# A nanobody on the strands of a PilZ domain

A methionine stands out on one face of a bacterial PilZ domain-containing protein, the target here. It belongs to a patch of strands and loops where hydrophobic side chains share the surface with lysine and arginines. Every structure and binding effect below comes from computation, with nothing measured.

Target: MADSVDSMEKRRHQRRKVKITALLKMGIYLSGRGYAKDISLSGMCLVAPNLFKFIKQSQINDYLGAHIRIMFPSHALTVTGTLVRIDSAKGEGALAITNTSNDDAWQNICSG

Starting nanobody: EVQLVESGGGLVQAGGSLRLSCVASGIGANVDGMAWYRQPPGNERDWVATIHDDIIVYADSVKGRFTVSRDNAKNTLYLQMNSLEPEDTATYYCWDFVNAIWGQGTLVTVSS

Predicted structure:
Amino acid sequence: MADSVDSMEKRRHQRRKVKITALLKMGIYLSGRGYAKDISLSGMCLVAPNLFKFIKQSQINDYLGAHIRIMFPSHALTVTGTLVRIDSAKGEGALAITNTSNDDAWQNICSG
Amino acid sequence: EVQLVESGGGLVQAGGSLRLSCVASGIGANVDGMAWYRQPPGNERDWVATIHDDIIVYADSVKGRFTVSRDNAKNTLYLQMNSLEPEDTATYYCWDFVNAIWGQGTLVTVSS
Repeated sequence: MADSVDSMEKRRHQRRKVKITALLKMGIYLSGRGYAKDISLSGMCLVAPNLFKFIKQSQINDYLGAHIRIMFPSHALTVTGTLVRIDSAKGEGALAITNTSNDDAWQNICSG
Repeated sequence: EVQLVESGGGLVQAGGSLRLSCVASGIGANVDGMAWYRQPPGNERDWVATIHDDIIVYADSVKGRFTVSRDNAKNTLYLQMNSLEPEDTATYYCWDFVNAIWGQGTLVTVSS
């Protein structure tokens, strides 16, 4: 039991593979459609080629740290966070979660 | 505090049409980042359509028959429902992803 805190922290980052349709908003003017391909309590990876493929390699650092809002119609749920990685070739982005509109619902979705 | 009020539900014969309205009011109300859901009698609430910026997405079961539109001056979201089928019978709700609030619902009954 000495690692109970470490075990809870590992579960917080444990990723579940999913395919959940997502609508995305970055800043004031950038929006897109995609899906979450994996999720955890602390983050997710998003596939949204119509948003992320148009970011040039030279621009990636300009977008890291940007606030992003994710809307999941299937769950009537909003999740917000900051963009921490962009793979423009794959049309993917990863975010660190800062807030949800329903923490219990998010926890349930992540538990599977 | 934002409030959502749906209207326009009623009894209609199969093949008929109805237009639903969702009026958003209160400080911070607008008609973006919003969706229509429906709850058939004795069933869970199902997603129907979402509008976010210029992106409108429909559930497969309503594509081609239902159309979402909005009037920003009236803070009103619309759902035009054509070619109604008995399976469309449900209480219809609007949902605001930004404020995490539901309307009270409006009942649509489609008779054969």

Numbering is sequential along each chain and follows no antibody scheme. At the start, the binder's CDR2 lies across target Leu23, Lys25 and Ser31 to Arg33. Its CDR3 covers target Met71 through Thr78, while framework Tyr37, Trp47 and Trp102 surround target Pro73 and Ala76. This design is the current lead until a variant outranks it.

## CDR3 and CDR1 around target Met71

The F97V variant's engagement with the target likely fades sharply. Binder Phe97, in CDR3, rests on target Met71, Phe72, Pro73, Ala76 and Leu77, and its backbone hydrogen-bonds to Thr78. With valine, no reliable bound arrangement emerges. A short branched side chain probably cannot replace the broad ring.

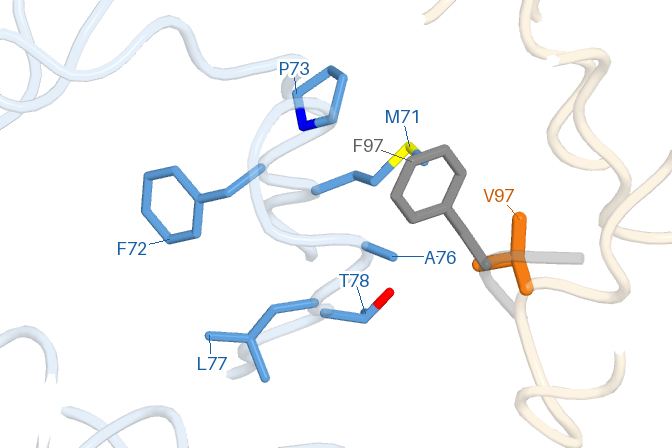
F97V beside target Met71, Pro73, Ala76 and Thr78, with the old side chain gray, the new one orange and target residues blue. The close-ups each come from a single predicted structure, whose polar contacts are dashed; some don't hold up in repeat predictions, and the text doesn't count them.

The A100L substitution is predicted to enhance affinity. Binder Ala100, also in CDR3, only grazes the target's loop residue Ser101, whereas leucine reaches far enough to lie against it. That contact may contribute, though it need not be the cause. This variant becomes the current lead.

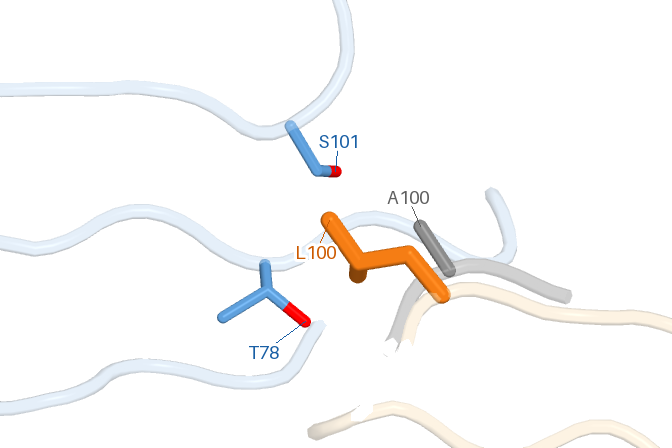
A100L near target Thr78 and Ser101.

Predicted affinity following G33E and L100D together turns out higher. In CDR1, binder Gly33 hardly meets target Met71, but glutamate forms salt bridges with target Lys25 and Arg69. Binder Asp100 gives up most of the contact with target Ser101. Binder Trp95 gains target Met71 and Leu77, Phe97 trades target Phe72 and Pro73 for Thr78, and His52 leaves Met71. Charge pairing is a plausible explanation, but this variant cannot separate the mutations. Both enter the current lead.

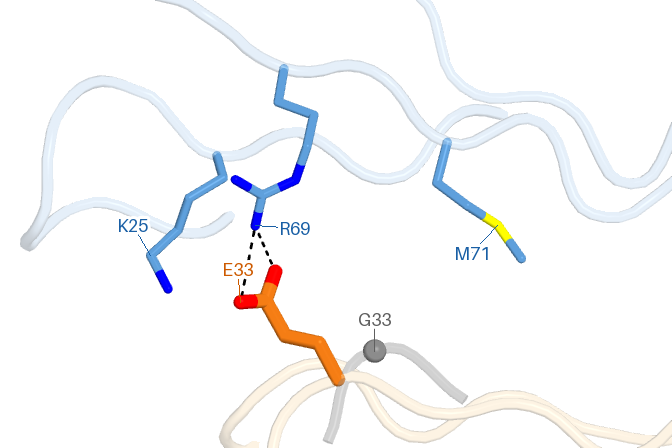
G33E with target Lys25, Arg69 and Met71.

With W95Y, modelled binding goes down steeply. Binder Trp95 spans target Met71, Ala76 and Leu77 from CDR3, and tyrosine keeps only Ala76. Binder His52 returns to Met71 and Phe97 shifts from target Thr78 toward Pro73 and Ala76. The larger indole seems necessary to cover this hydrophobic surface, so tryptophan stays.

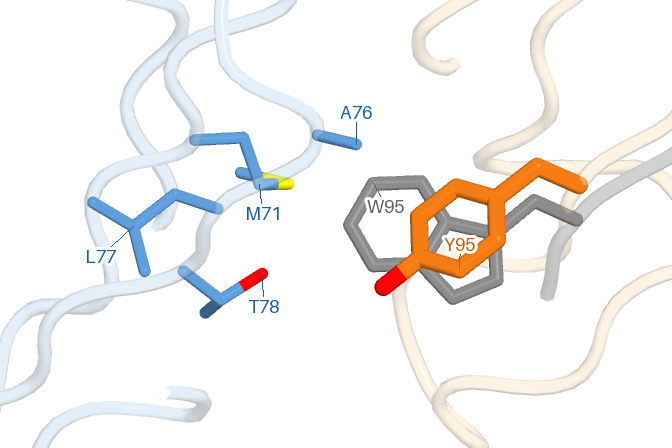
W95Y against target Met71, Ala76 and Leu77.

## CDR2 along target Leu23 to Arg33

From what the model says, H52I likely diminishes binding. Binder His52 sits against target Leu23 and Lys25 and hydrogen-bonds to the Leu24 backbone. Isoleucine has no polar side-chain atoms and retains only Leu23. Neighbouring binder Asp53 loses its hold on target Ser31, and new packing by binder Tyr37 and Val57 apparently fails to compensate.

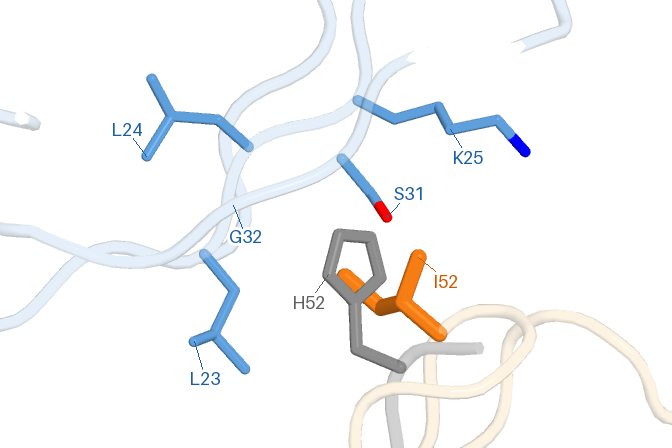
H52I beside target Leu23, Leu24 and Lys25.

The H52S variant's engagement with the target likely drops a long way. Serine is polar but short, merely brushing target Leu23 and Arg69, and the bond to Leu24 disappears. Binder Asp53 again lets go of target Ser31, although binder Phe97 gains Arg69. Histidine may both fill this space and position its neighbour, and it remains in the current lead.

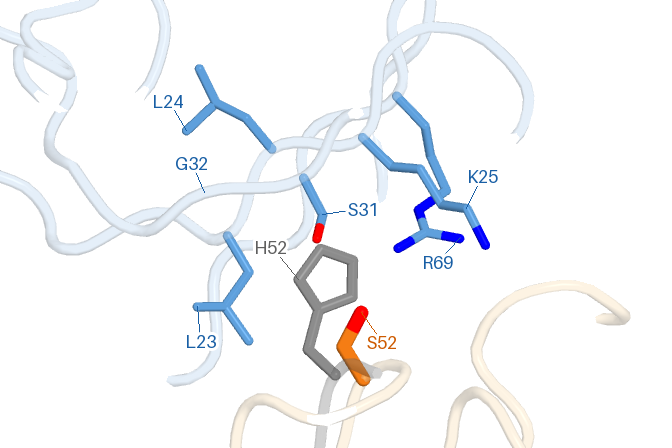
H52S near target Leu23, Leu24, Lys25 and Arg69.

The I55V substitution is expected to reduce affinity. Binder Ile55 lies on target Gly32, where the absence of a side chain allows close approach to the strand. Valine, a carbon shorter, just skims target Arg33. Binder His52 loses its bond to target Leu24 and Asp53 its packing on target Ser31, suggesting that a small change in fit loosens the loop.

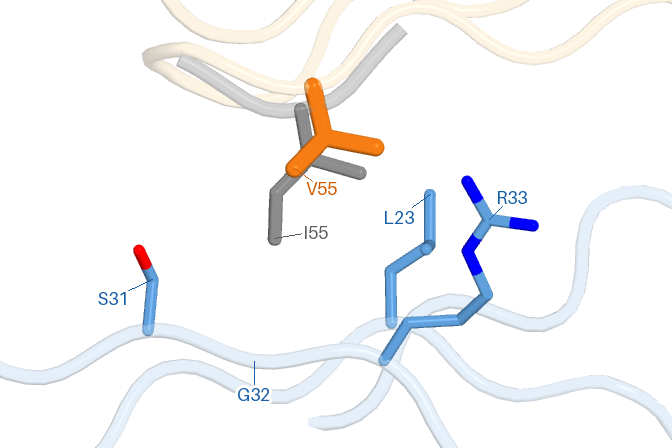
I55V over target Ser31, Gly32 and Arg33.

Computed affinity following D53Q turns out much lower. Binder Asp53 forms a salt bridge with target Lys25 and both hydrogen-bonds to and nestles against Ser31. Glutamine, longer and neutral, makes only glancing contact with either. The short carboxylate probably supplies both the charge and the reach this spot needs, so it is kept.

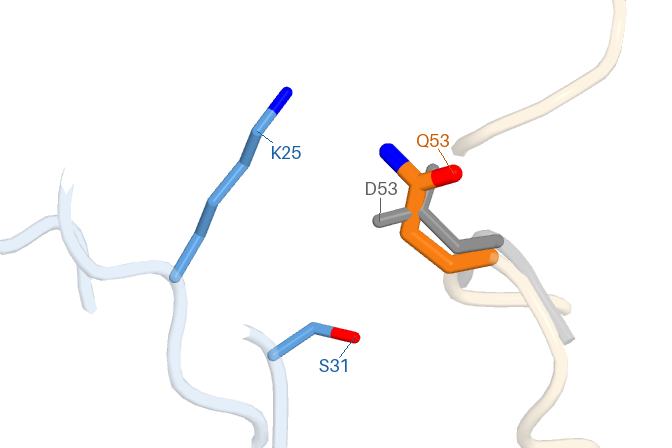
D53Q facing target Lys25 and Ser31.

With T50G, predicted binding falls heavily. Binder Thr50 leans on target Leu23, and glycine has no lasting contact. Binder Val57 picks up Leu23 and His52 packs on target Leu24, while Phe97 loses its packing on target Thr78. Removing the side chain may leave a gap and make the binder's strand more flexible.

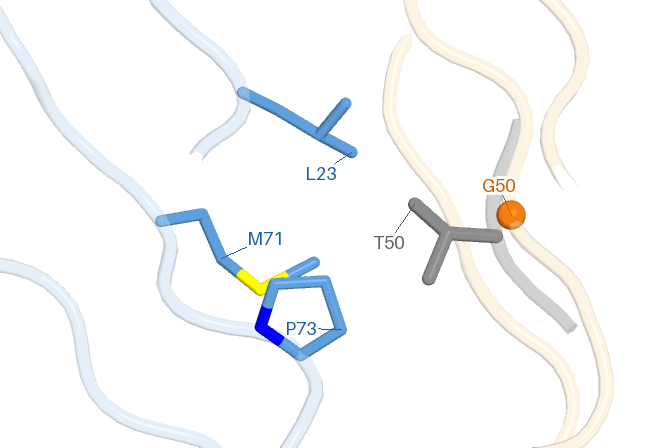
T50G near target Leu23, Met71 and Pro73.

According to the model, I55Q likely weakens binding. Glutamine trades isoleucine's seat on target Gly32 for faint contact along Ser31 to Arg33. Binder Asp53 and Val57 lose their packing on target Ser31 and Arg33 respectively, though binder Trp95 gains target Thr78. A flexible polar chain appears to fit this strand less well.

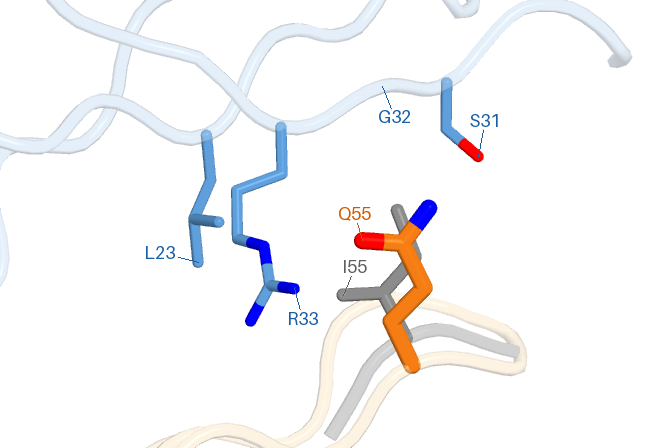
I55Q along target Ser31, Gly32 and Arg33.

The H52Y variant's engagement with the target likely declines greatly. Tyrosine lies against target Leu23, Leu24 and Lys25, replacing the hydrogen bond to Leu24 with bonds to the Lys25 and Arg69 backbones. These contacts do not explain the loss. One clue is that binder Asp53 stops packing on target Ser31, as it does with the other replacements for His52.

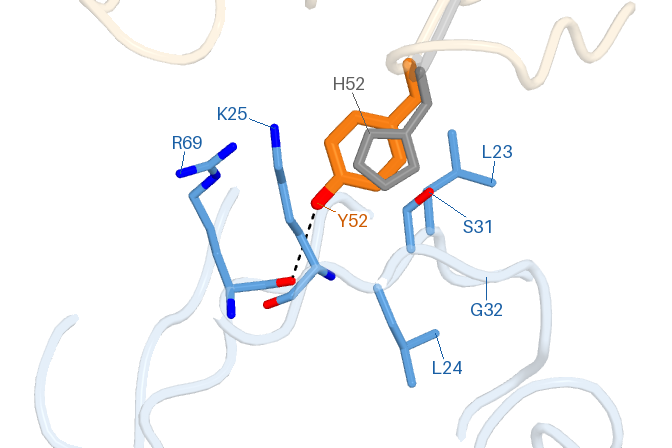
H52Y among target Leu23, Leu24, Lys25 and Arg69.

The paired I55N and V57Q substitutions are predicted to reduce affinity severely. Binder Ile55 and Val57 rest on target Gly32 and Arg33, and with polar amides at both positions the model cannot place the binder with confidence. Lost hydrophobic packing is a reasonable guess, but neither mutation can be blamed alone.

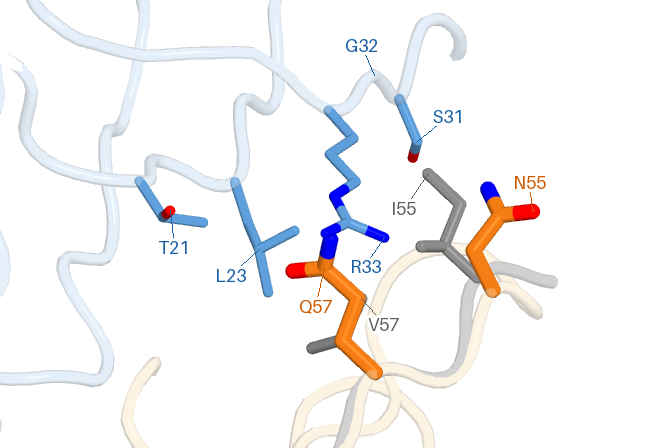
I55N and V57Q laid onto the earlier design's pose, near target Leu23, Gly32 and Arg33.

Modelled affinity following I55Y turns out lower. Where isoleucine sits on target Gly32, tyrosine spreads over Ser31 to Arg33 and hydrogen-bonds to target Asn50. The wider contact offers no explanation for the decline. None of these CDR2 mutations enters the current lead.

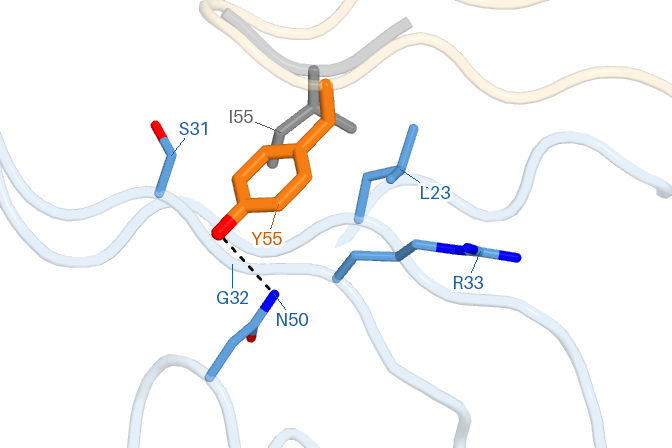
I55Y with target Ser31, Gly32, Arg33 and Asn50.

## The Thr78 edge and the target's basic patch

With F97Y, predicted binding goes up. Binder Tyr97 lies on target Met71 and Thr78, just as phenylalanine does in the current lead. The ring is preserved and the added hydroxyl shows no hydrogen bond to the target, so the contacts leave the gain unexplained. This variant takes over as the current lead.

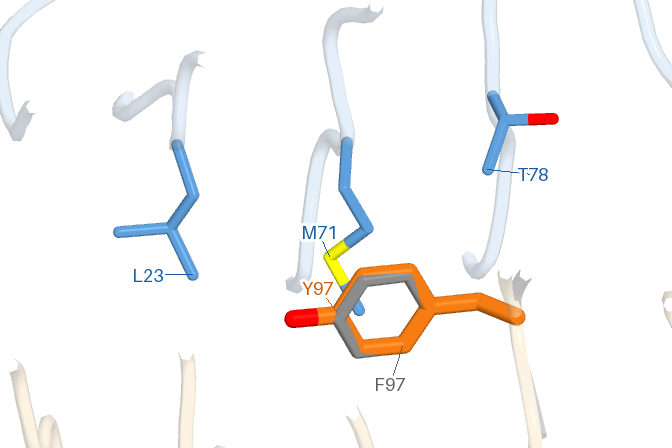
F97Y against target Met71 and Thr78.

From what the model says, D100L likely has little effect on binding. Leucine restores the contact with target Ser101 that aspartate barely makes, and binder Tyr97 swaps packing on target Thr78 for a backbone hydrogen bond to it. Asp100 stays. The tie suggests that Ser101 contact counts for little here and that G33E supplied the earlier joint gain.

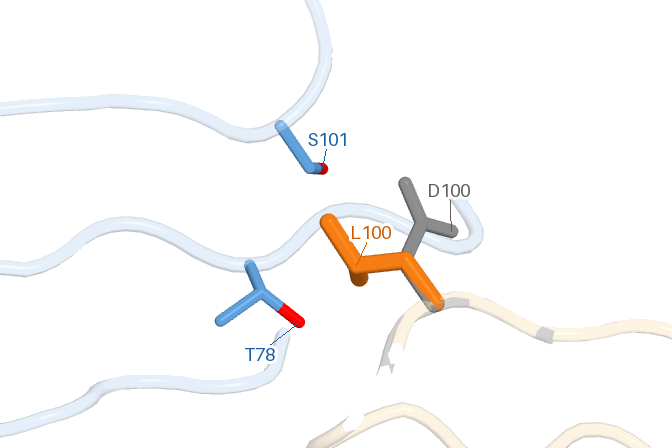
D100L near target Thr78 and Ser101.

With E33R and D53A together, engagement with the target likely fades drastically. Binder Glu33 pairs with target Lys25 and Arg69, and binder Asp53 engages target Lys25 and Ser31. The variant removes both acids, adds a positive charge and yields no trustworthy complex. Lost salt bridges and repulsion could each contribute, and the mutations' shares are unknown.

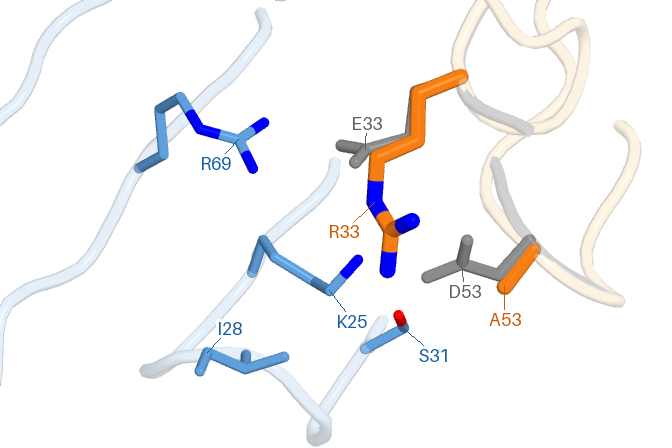
E33R and D53A laid onto the earlier design's pose, near target Lys25, Ser31 and Arg69.

## What this surface asks of a binder

The best design carries G33E, F97Y and A100D relative to the start. It is predicted to bind far better than the starting nanobody, with a confidently modelled interface.

Final nanobody: EVQLVESGGGLVQAGGSLRLSCVASGIGANVDEMAWYRQPPGNERDWVATIHDDIIVYADSVKGRFTVSRDNAKNTLYLQMNSLEPEDTATYYCWDYVNDIWGQGTLVTVSS

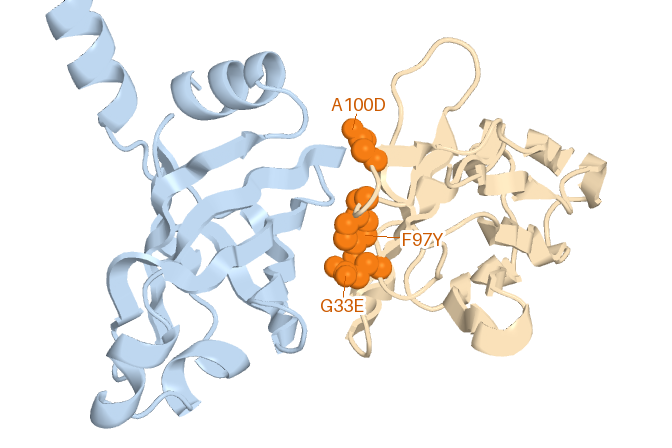
The whole final complex, target pale blue and binder pale orange, with side chains that differ from the start as orange spheres.

The predictions favor acids at binder positions 33 and 53, facing target Lys25 and Arg69, and large aromatics over target Met71 and its neighbours: tryptophan at binder position 95 and tyrosine at 97. In CDR2 they favor a close fit, with binder Thr50 on target Leu23, His52 bonded to the target's Leu24 backbone and Ile55 over target Gly32. Binder Val57 and the framework aromatics also contact the target but are not tested individually. Binder position 100 accepts leucine or aspartate about equally.

The predictions disfavor shrinking the aromatics, stripping the side chain from position 50 and removing negative charge opposite the basic patch. They also disfavor every replacement tried for binder His52 and Ile55, including tyrosines that touch more of the target.